Target: DUF4352 domain-containing protein from Streptomyces: MHVRTGIAAVAAVIGALTLTACDTGSTVVDKPKGNAAAEADSGKDATKETKEKSSAPEVAKVGDTLTLKGMEDGSRLDVTVVKVADPAKPADEFTEPDSGKRFVGVQFKLVNTGKAVYNDSPSNGARIADSEGQQFDSTIADITAGPSMSSSLTLKPGAKGLGWIVFEVPKASKIDTVQFTMDSGFADQTGEWKLR
Starting nanobody, numbered straight along the chain from its first residue: QVQLQESGGGLVQAGGSLRLSCAASGRTSNVYKYGWFRQAPGTEREFVAAIRVRSGDPYYADSVKGRFTISIDKAKNTVYLQMNSLKPEDTAVYYCAAKADLPGAKSENYWGQGTQVTVSS

This is the structural model for those sequences.
């Protein structure tokens, strides 16, 4: 009498692959969160401010903070492009740009707003792009603008890091985009700032 | 479109060495970065090392710097992780990863199945 007929209910509900969008390519995060989000939470001027803000399609610029997730659960950074130095002056005659090239420096501030420890080489997740869409990886160089980002950074929850990441680009290139991706570029979300 | 196959894991005594390999196949021409990550039971996956394909520049986590070396043989599309002075805390499943460019400033990750490294004290 006892037949194993009760097992059929499992298949359709699992839809497990609908939960696993993580195998898709990276997503671009370019809407600022920082002070704008905090101001919206104030709620004090909601009536007036609501009318003005609902149609603001702006993207992140220098000074703006983007919230990015890492690969691990609870891995999250607030990432700010603080400054750009273009051109950036080499601090060391051994790391001067090649003939026909220049350095561009980008100062990043990373705040661990997640629950996991962040352990990474942040420069390996940074790229810049020119107006023609050509992308450039970082290079190892010290510049006079300030201290370099650590090549091996550990941030416990609540900790922050600040430093310059340097890029070598053709002198004629017009650099207009900065990107950052957590976990040496292997995280799913890429932050993007326009330099216009 | 990129397949990654790790090999070279195994059991080794503390202080010993192992060399991991990651053979990449498929549409590897857009891969610009390879990496090694590891995960021990009851822990989250952590970054170990990465290498940029074009420049060959390596990057390391603090916990392995000076003991591990990442390298690439571009002709074979194979990435290596030389692990020296192994410690029990290096025991984990090691995963190879590849990151490939896509149109529109997008990118895509590929992962291997992992290879077990066990370091006995």
């Amino acid at each position: 009498m006892h037949v194993r007929t009760g097992i059929a209910a499992v298949a359709a509900v699992i839809g497990a692959l609908t939960l696993t969008a993580c195998d898709t390519g990276s997503t671009v995060v370019d809407k600022p969160k920082g002070n704008a989000a905090a101001e919206a939470d104030s709620g004090k001027d909601a009536t007036k401010e609501t009318k003005e803000k609902s149609s603001a399609p702006e993207v992140a610029k220098v000074g703006d903070t983007l919230t990015l997730k890492g690969m691990e659960d609870g891995s999250r950074l607030d990432v700010t492009v603080v400054k750009v130095a273009d051109p950036a002056k080499p601090a060391d005659e051994f790391t001067e740009p090649d003939s026909g090239k220049r350095f561009v420096g980008v100062q990043f501030k990373l705040v661990n707003t997640g629950k996991a420890v962040y352990n990474d080489s942040p420069s390996n997740g940074a790229r810049i792009a020119d107006s023609e869409g050509q992308q450039f990886d970082s290079t190892i160089a010290d510049i006079t603008a300030g201290p370099s980002m650590s090549s091996s950074l550990t941030l416990k929850p609540g900790a922050k890091g600040l430093g310059w990441i340097v890029f070598e680009v053709p002198k004629a290139s017009k650099i207009d985009t900065v990107q950052f991706t957590m976990d040496s570029g292997f995280a799913d979300q890429t932050g993007e700032w326009k330099l216009r | 479109q990129v397949q990654l196959q790790e090999s070279g894991g195994g059991l080794v005594q503390a202080g010993g060495s192992l060399r991991l390999s990651c053979a990449a196949s498929g549409r590897t021409s857009n891969v610009y970065k390879y990496g090694w990550f590891r995960q021990a039971p009851g822990t989250e996956r952590e970054f170990v090392a990465a290498i940029r394909v074009r420049s060959g520049d390596p990057y390391y986590a603090d916990s392995v710097k000076g003991r591990f070396t990442i390298s690439i043989d571009k002709a074979k599309n194979t990435v290596y992780l030389q692990m020296n002075s192994l410690k029990p805390e290096d025991t984990a499943v090691y995963y190879c990863a590849a990151k490939a460019d896509l149109p529109g400033a997008k990118s895509e990750n590929y992962w291997g199945q992992g290879t077990q490294v066990t370091v006995s004290s």
The structures and the effects of every substitution described here come from computation on modelled interfaces; none has been measured in an experiment.

The first round combines two substitutions, Arg52Phe/Glu108Lys, the former in the nanobody's CDR2 and the latter in its CDR3. Together they give a predicted gain, and both are carried forward into the baseline. In the starting design, Arg52 hydrogen-bonds to the target's Asn124 and Ser138 and lies against Asp137. Phe52 gives up those hydrogen bonds and keeps only the contact with Asp137. At the other site, Glu108 sits at the edge of the target's Asp23, whereas Lys108 rests against Thr24 and Gly25. Removing a negative charge from the neighbourhood of an aspartate may help, but the binder also shifts on the target, and the pair was tried only together, so neither substitution can claim the gain.

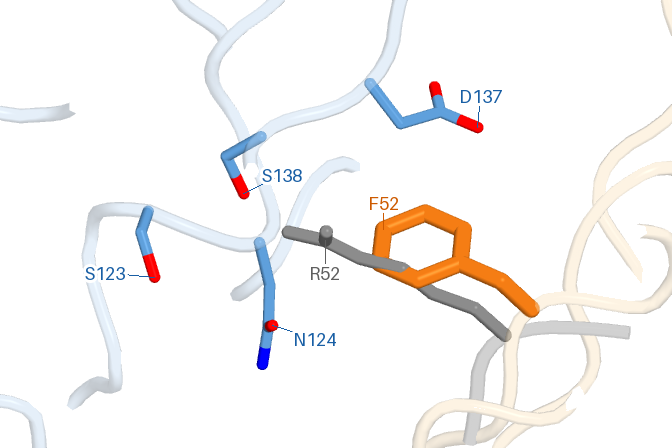
Arg52Phe in close-up, with the old side chain in gray, the new one in orange and the target's Ser123, Asn124, Asp137 and Ser138 in blue. Each close-up shows one of several predicted models, with close polar atoms joined by dashes; a bond that most other predictions lack is treated as absent in the text.

The next round makes one substitution in CDR3, Ala105Leu. It is predicted to boost binding, and Leu105 joins the baseline. The original alanine makes only marginal contact with the target's Gln135 and Gln179. Leucine reaches much more of the surface: it packs against Ala129, Gly133, Gln135 and Thr177, while the backbone of residue 105 hydrogen-bonds to Gln179. Lys108 loses its contact with Thr24 along the way. The likely reason for the gain is size, since a larger nonpolar side chain can bury more surface here than a methyl group can.

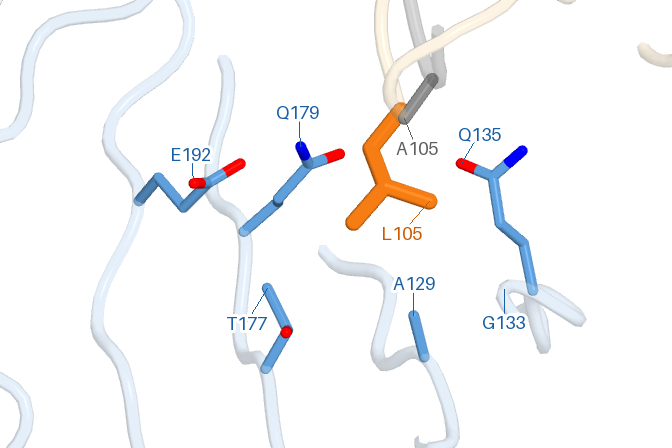
Ala105Leu beside the target's Ala129, Gly133, Gln135, Thr177, Gln179 and Glu192.

Two CDR3 neighbours change together in the following round, Leu105Phe/Ser107Arg. The result is a large predicted loss, and the baseline stands. Phe105 still packs on the target's Ala129, Gly133 and Gln135, but its contact with Thr177 and the backbone hydrogen bond to Gln179 are gone. At position 107, the serine's backbone had been hydrogen-bonded to Ser26 of the target. Arg107 loses that link and hydrogen-bonds to Gln135 and Gln179 instead, which places its positive charge near the target's Arg127. Repulsion between the two arginines may contribute, although this round cannot separate it from the effect of the phenylalanine.

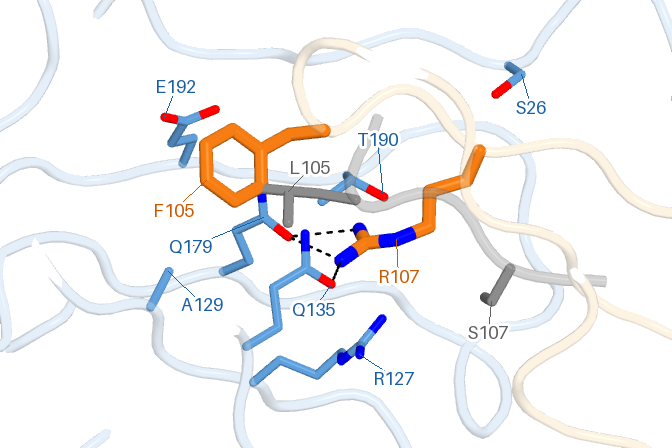
Leu105Phe and Ser107Arg, drawn with the target's Ser26, Arg127, Ala129, Gln135, Gln179, Thr190 and Glu192.

Attention moves to CDR1 with Tyr32Arg. This substitution is predicted to diminish binding, so Tyr32 stays. The tyrosine packs on the target's Arg127. Arg32 remains against that residue and adds a salt bridge to Asp137, and elsewhere Tyr59 and Lys65 of the binder pick up hydrogen bonds to Ser138 and Ser151. Against these gains, Lys99 loses a hydrogen bond to the backbone of Ala187, and Leu105 and Lys106 lose their contacts with Gly133 and Val28. Placing one positive charge beside another probably costs more than the new salt bridge returns.

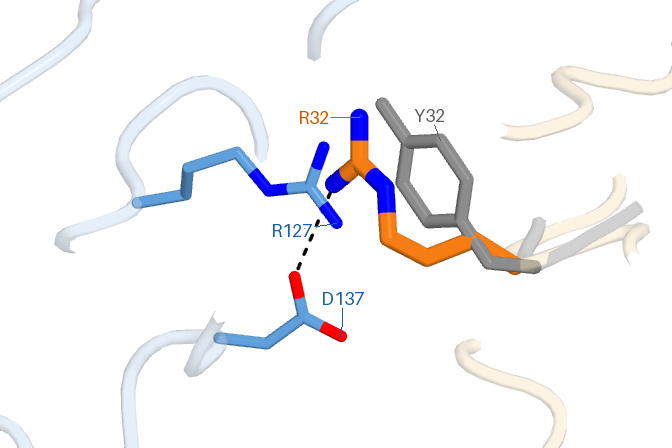
Tyr32Arg near the target's Arg127 and Asp137.

CDR2 and CDR3 are altered together in the next round, Phe52Leu/Leu105Ala. A predicted loss follows, and neither substitution is kept. Leu52 still packs on the target's Asp137, much as Phe52 does. Ala105 retains the backbone hydrogen bond to Gln179 but none of leucine's packing on Ala129, Gly133, Gln135 and Thr177, and Lys106 comes away from Val28. The smaller side chain at 105 is a plausible cause, in keeping with the earlier gain from alanine to leucine, but the paired design leaves some doubt.

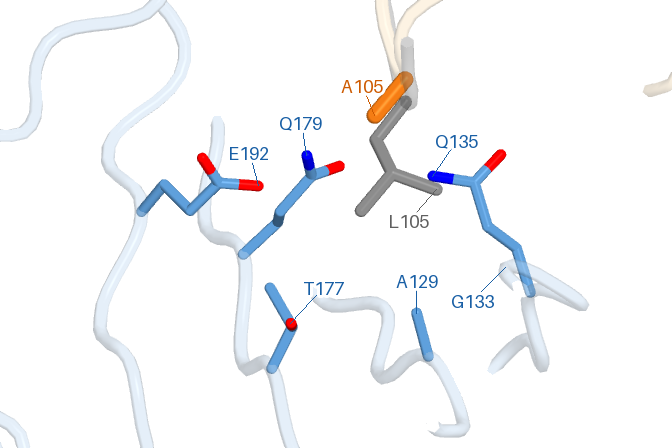
Leu105Ala against the target's Ala129, Gly133, Gln135, Thr177, Gln179 and Glu192.

Another pair spans the same two loops: Arg54Glu/Ser107Arg. Binding is predicted to fall sharply, and the baseline is unchanged. Residue 54 has no lasting contact with the target as either arginine or glutamate. Arg107 this time keeps the backbone hydrogen bonds to Ser26 and adds side-chain hydrogen bonds to Gln135 and Gln179, yet it also lies against the target's Arg127, a residue of like charge. Meanwhile Leu105 loses its packing on Ala129, Gly133 and Gln135. A bulky, charged side chain at 107 seems to disturb its surroundings, though the change at 54 cannot be ruled out as a contributor.

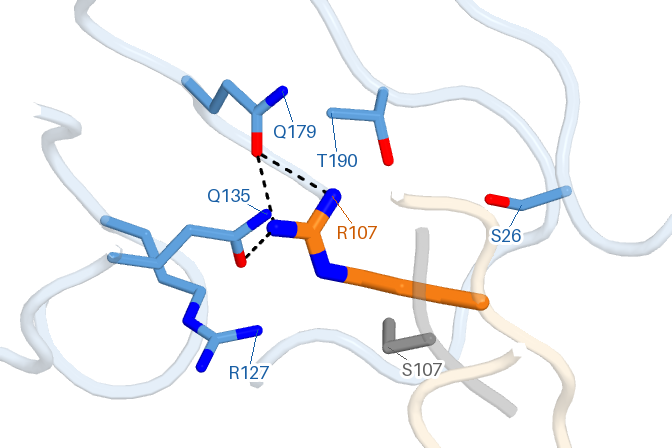
Ser107Arg with the target's Ser26, Arg127, Gln135, Gln179 and Thr190.

Position 52 in CDR2 is then tested alone with Phe52Val. Predicted binding is essentially unchanged, and phenylalanine is retained. Both side chains pack on the target's Asp137, and no other contact is seen to change. The site appears to tolerate nonpolar side chains of different sizes, with no sign that it needs an aromatic ring.

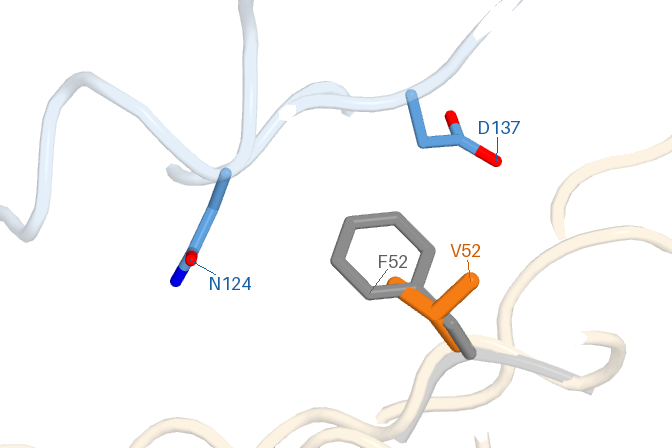
Phe52Val at the target's Asn124 and Asp137.

In CDR3, Lys106Arg exchanges one positively charged side chain for another. The prediction shows no meaningful difference, and the lysine remains in the baseline. Lys106 packs on the target's Val28, while Arg106 instead hydrogen-bonds to the backbone of Thr24. One modest contact replaces another and the charge is the same, which may be why the two come out level.

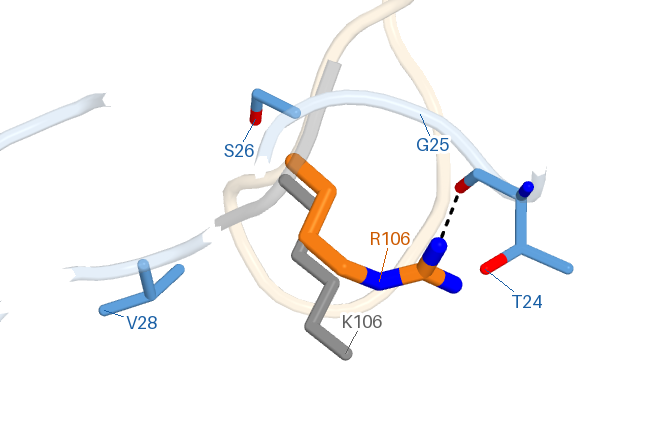
Lys106Arg among the target's Thr24, Gly25, Ser26 and Val28.

Two residues further along CDR3, the substitution is Lys108Pro. It brings a predicted loss, and Lys108 is kept. In the current baseline the lysine packs on the target's Asp23, a partner of opposite charge. Proline has no charge to offer and only grazes Thr24 and Ser26. The effect also spreads, because Leu105 loses its contacts with Ala129, Gly133 and Gln135. The loss of a positive charge near Asp23 may matter, but so may the disturbance around Leu105.

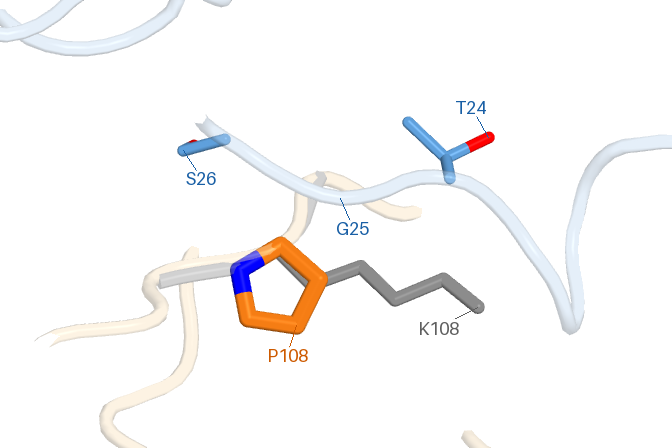
Lys108Pro near the target's Thr24, Gly25 and Ser26, with the old binder laid onto the new pose.

Back in CDR2, Tyr59Thr replaces a large aromatic side chain with a small polar one. The outcome is a predicted gain, and Thr59 enters the baseline. Tyr59 packs on the target's Asn124. Thr59 still packs there and also hydrogen-bonds to it. A compact hydroxyl-bearing side chain probably suits this polar neighbour better than a broad ring does.

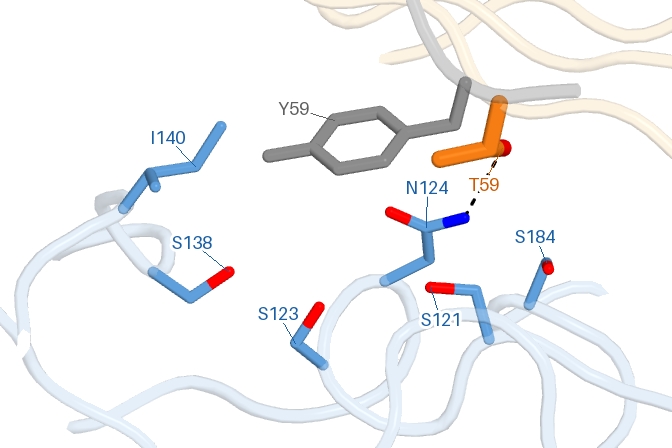
Tyr59Thr facing the target's Ser121, Ser123, Asn124, Ser138, Ile140 and Ser184.

With Thr59 in place, Tyr32Arg is tried again in CDR1. The predicted loss is now a large one, and the tyrosine stays once more. As before, Arg32 packs on the target's Arg127, whose charge it shares, and forms a salt bridge with Asp137. The hydrogen bonds that appeared elsewhere in the earlier attempt do not return. Repulsion between like charges again offers a reasonable explanation, and the salt bridge again fails to make up for it.

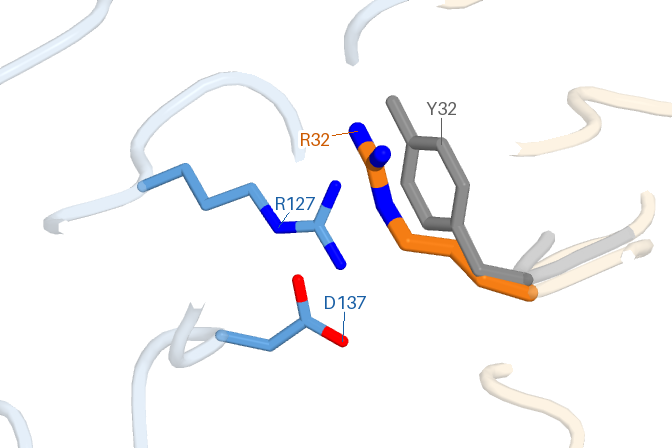
Tyr32Arg in the Thr59 background, with the target's Arg127 and Asp137.

The next substitution, Ser107Glu, puts a negative charge into CDR3 opposite the target's Arg127. It is predicted to diminish binding, and serine is retained. The backbone hydrogen bonds to Ser26 survive, and Glu107 does form a salt bridge with Arg127. Elsewhere Arg45 gains packing on Met71, while Thr59 exchanges its hydrogen bond to Asn124 for one to Ser121 and Leu105 loses Thr177. Since arginine at 107 also fared badly, in combinations, the size of the side chain may matter here as much as the sign of its charge.

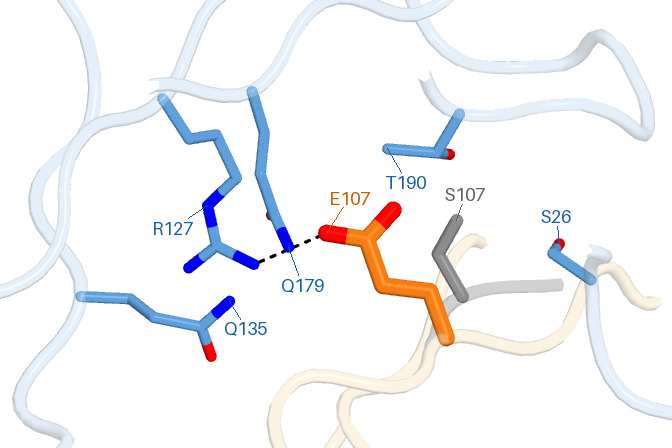
Ser107Glu with the target's Ser26, Arg127, Gln135, Gln179 and Thr190.

Lys33Thr shortens a CDR1 side chain. A large predicted loss results, and Lys33 remains. The lysine hydrogen-bonds to the backbone of the target's Asn124 and Ser184 and packs on Phe186. Thr33 keeps only the contact with Phe186. The shorter side chain probably cannot reach the two backbone partners.

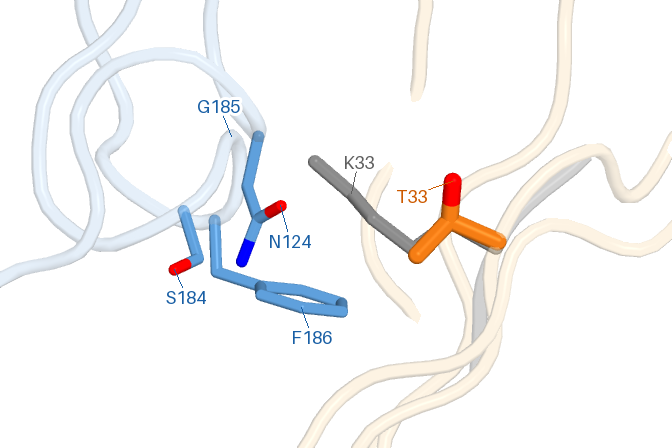
Lys33Thr beside the target's Asn124, Ser184, Gly185 and Phe186.

At position 32 in CDR1, Tyr32Leu tests a nonpolar side chain without a ring. Predicted binding drops by a wide margin, and the baseline keeps its tyrosine. Where Tyr32 packs firmly on the target's Arg127, Leu32 makes only slight contact. An aromatic ring can interact favourably with a positive charge in a way that leucine cannot, which may account for the difference.

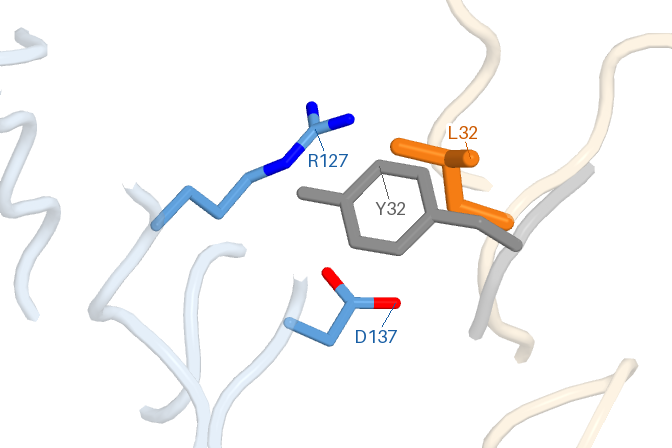
Tyr32Leu close to the target's Arg127 and Asp137.

Lys99Gln removes a positive charge from CDR3 but keeps a long polar side chain. The two versions are predicted to bind about equally well, and lysine is retained. Lys99 hydrogen-bonds to the backbone of the target's Gly185 and Ala187 and packs on Phe186. Gln99 keeps the bond to Gly185 and the packing on Phe186 but loses Ala187. Elsewhere, Lys108 gains a salt bridge with Asp23 and Trp111 a contact with Phe186, which may offset that loss.

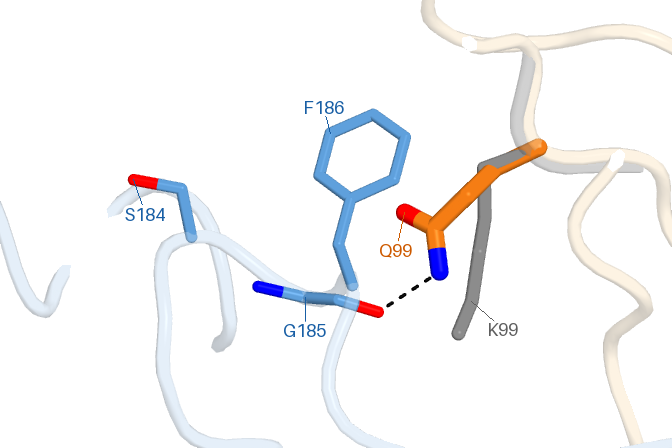
Lys99Gln at the target's Ser184, Gly185 and Phe186, with the old binder laid onto the new pose.

The round that follows pairs CDR2 with CDR3 in Arg54Lys/Ser107Glu. It yields a large predicted loss, and neither substitution is adopted. Arg54 has at most a fleeting contact with the target's Gln135, and Lys54 has none that lasts. Glu107 again keeps the backbone hydrogen bonds to Ser26 and forms the salt bridge with Arg127. Some packing is gained by Arg45 and Trp111, and Asn109 gains a hydrogen bond to the backbone of Ala187, but Phe52 loses Asn124 and Leu105 loses Thr177. Glu107 alone was already unfavourable; the contacts do not clearly explain why this pair fares worse still.

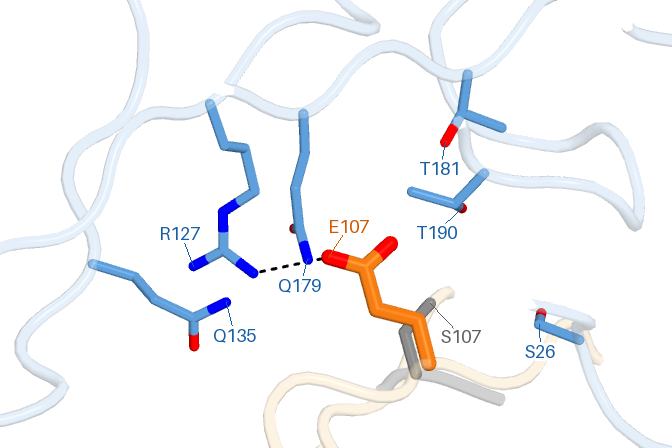
Ser107Glu, from the pair with Arg54Lys, near the target's Ser26, Arg127, Gln135, Gln179, Thr181 and Thr190.

The best design overall is therefore the starting nanobody with Arg52Phe, Tyr59Thr, Ala105Leu and Glu108Lys. It is predicted to bind far better than the start, though confidence in its modelled interface is only moderate.
Best design: QVQLQESGGGLVQAGGSLRLSCAASGRTSNVYKYGWFRQAPGTEREFVAAIFVRSGDPTYADSVKGRFTISIDKAKNTVYLQMNSLKPEDTAVYYCAAKADLPGLKSKNYWGQGTQVTVSS

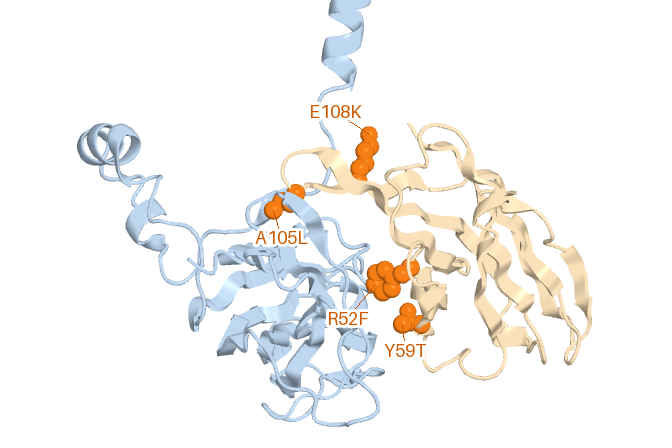
The whole complex, with the target in pale blue, the binder in pale orange and the side chains that differ from the start as orange spheres.

Taken together, the predictions favor a binder that matches each part of this target with a particular kind of side chain. Facing the target's Arg127, position 32 should stay aromatic: tyrosine outranks both arginine and leucine. Position 33 needs a long side chain able to hydrogen-bond to the backbone of Asn124 and Ser184, as lysine does. Position 59 favors a small polar residue beside Asn124, with threonine ahead of tyrosine. Position 105 calls for a nonpolar side chain larger than alanine, and leucine serves well; phenylalanine was tried only alongside a change at 107, so it remains unresolved. Position 107 is best left as a small serine, since glutamate is unfavourable alone and arginine appears only in combinations that do badly. At position 108, lysine is preferred to proline near Asp23, while its advantage over glutamate is tied up with the change at 52. Positions 52, 99 and 106 are more forgiving, at least between phenylalanine and valine, lysine and glutamine, and lysine and arginine respectively. The main things to avoid are a positive charge pressed against Arg127, a short side chain at 33, and the assumption that a new salt bridge will pay for the contacts it disturbs.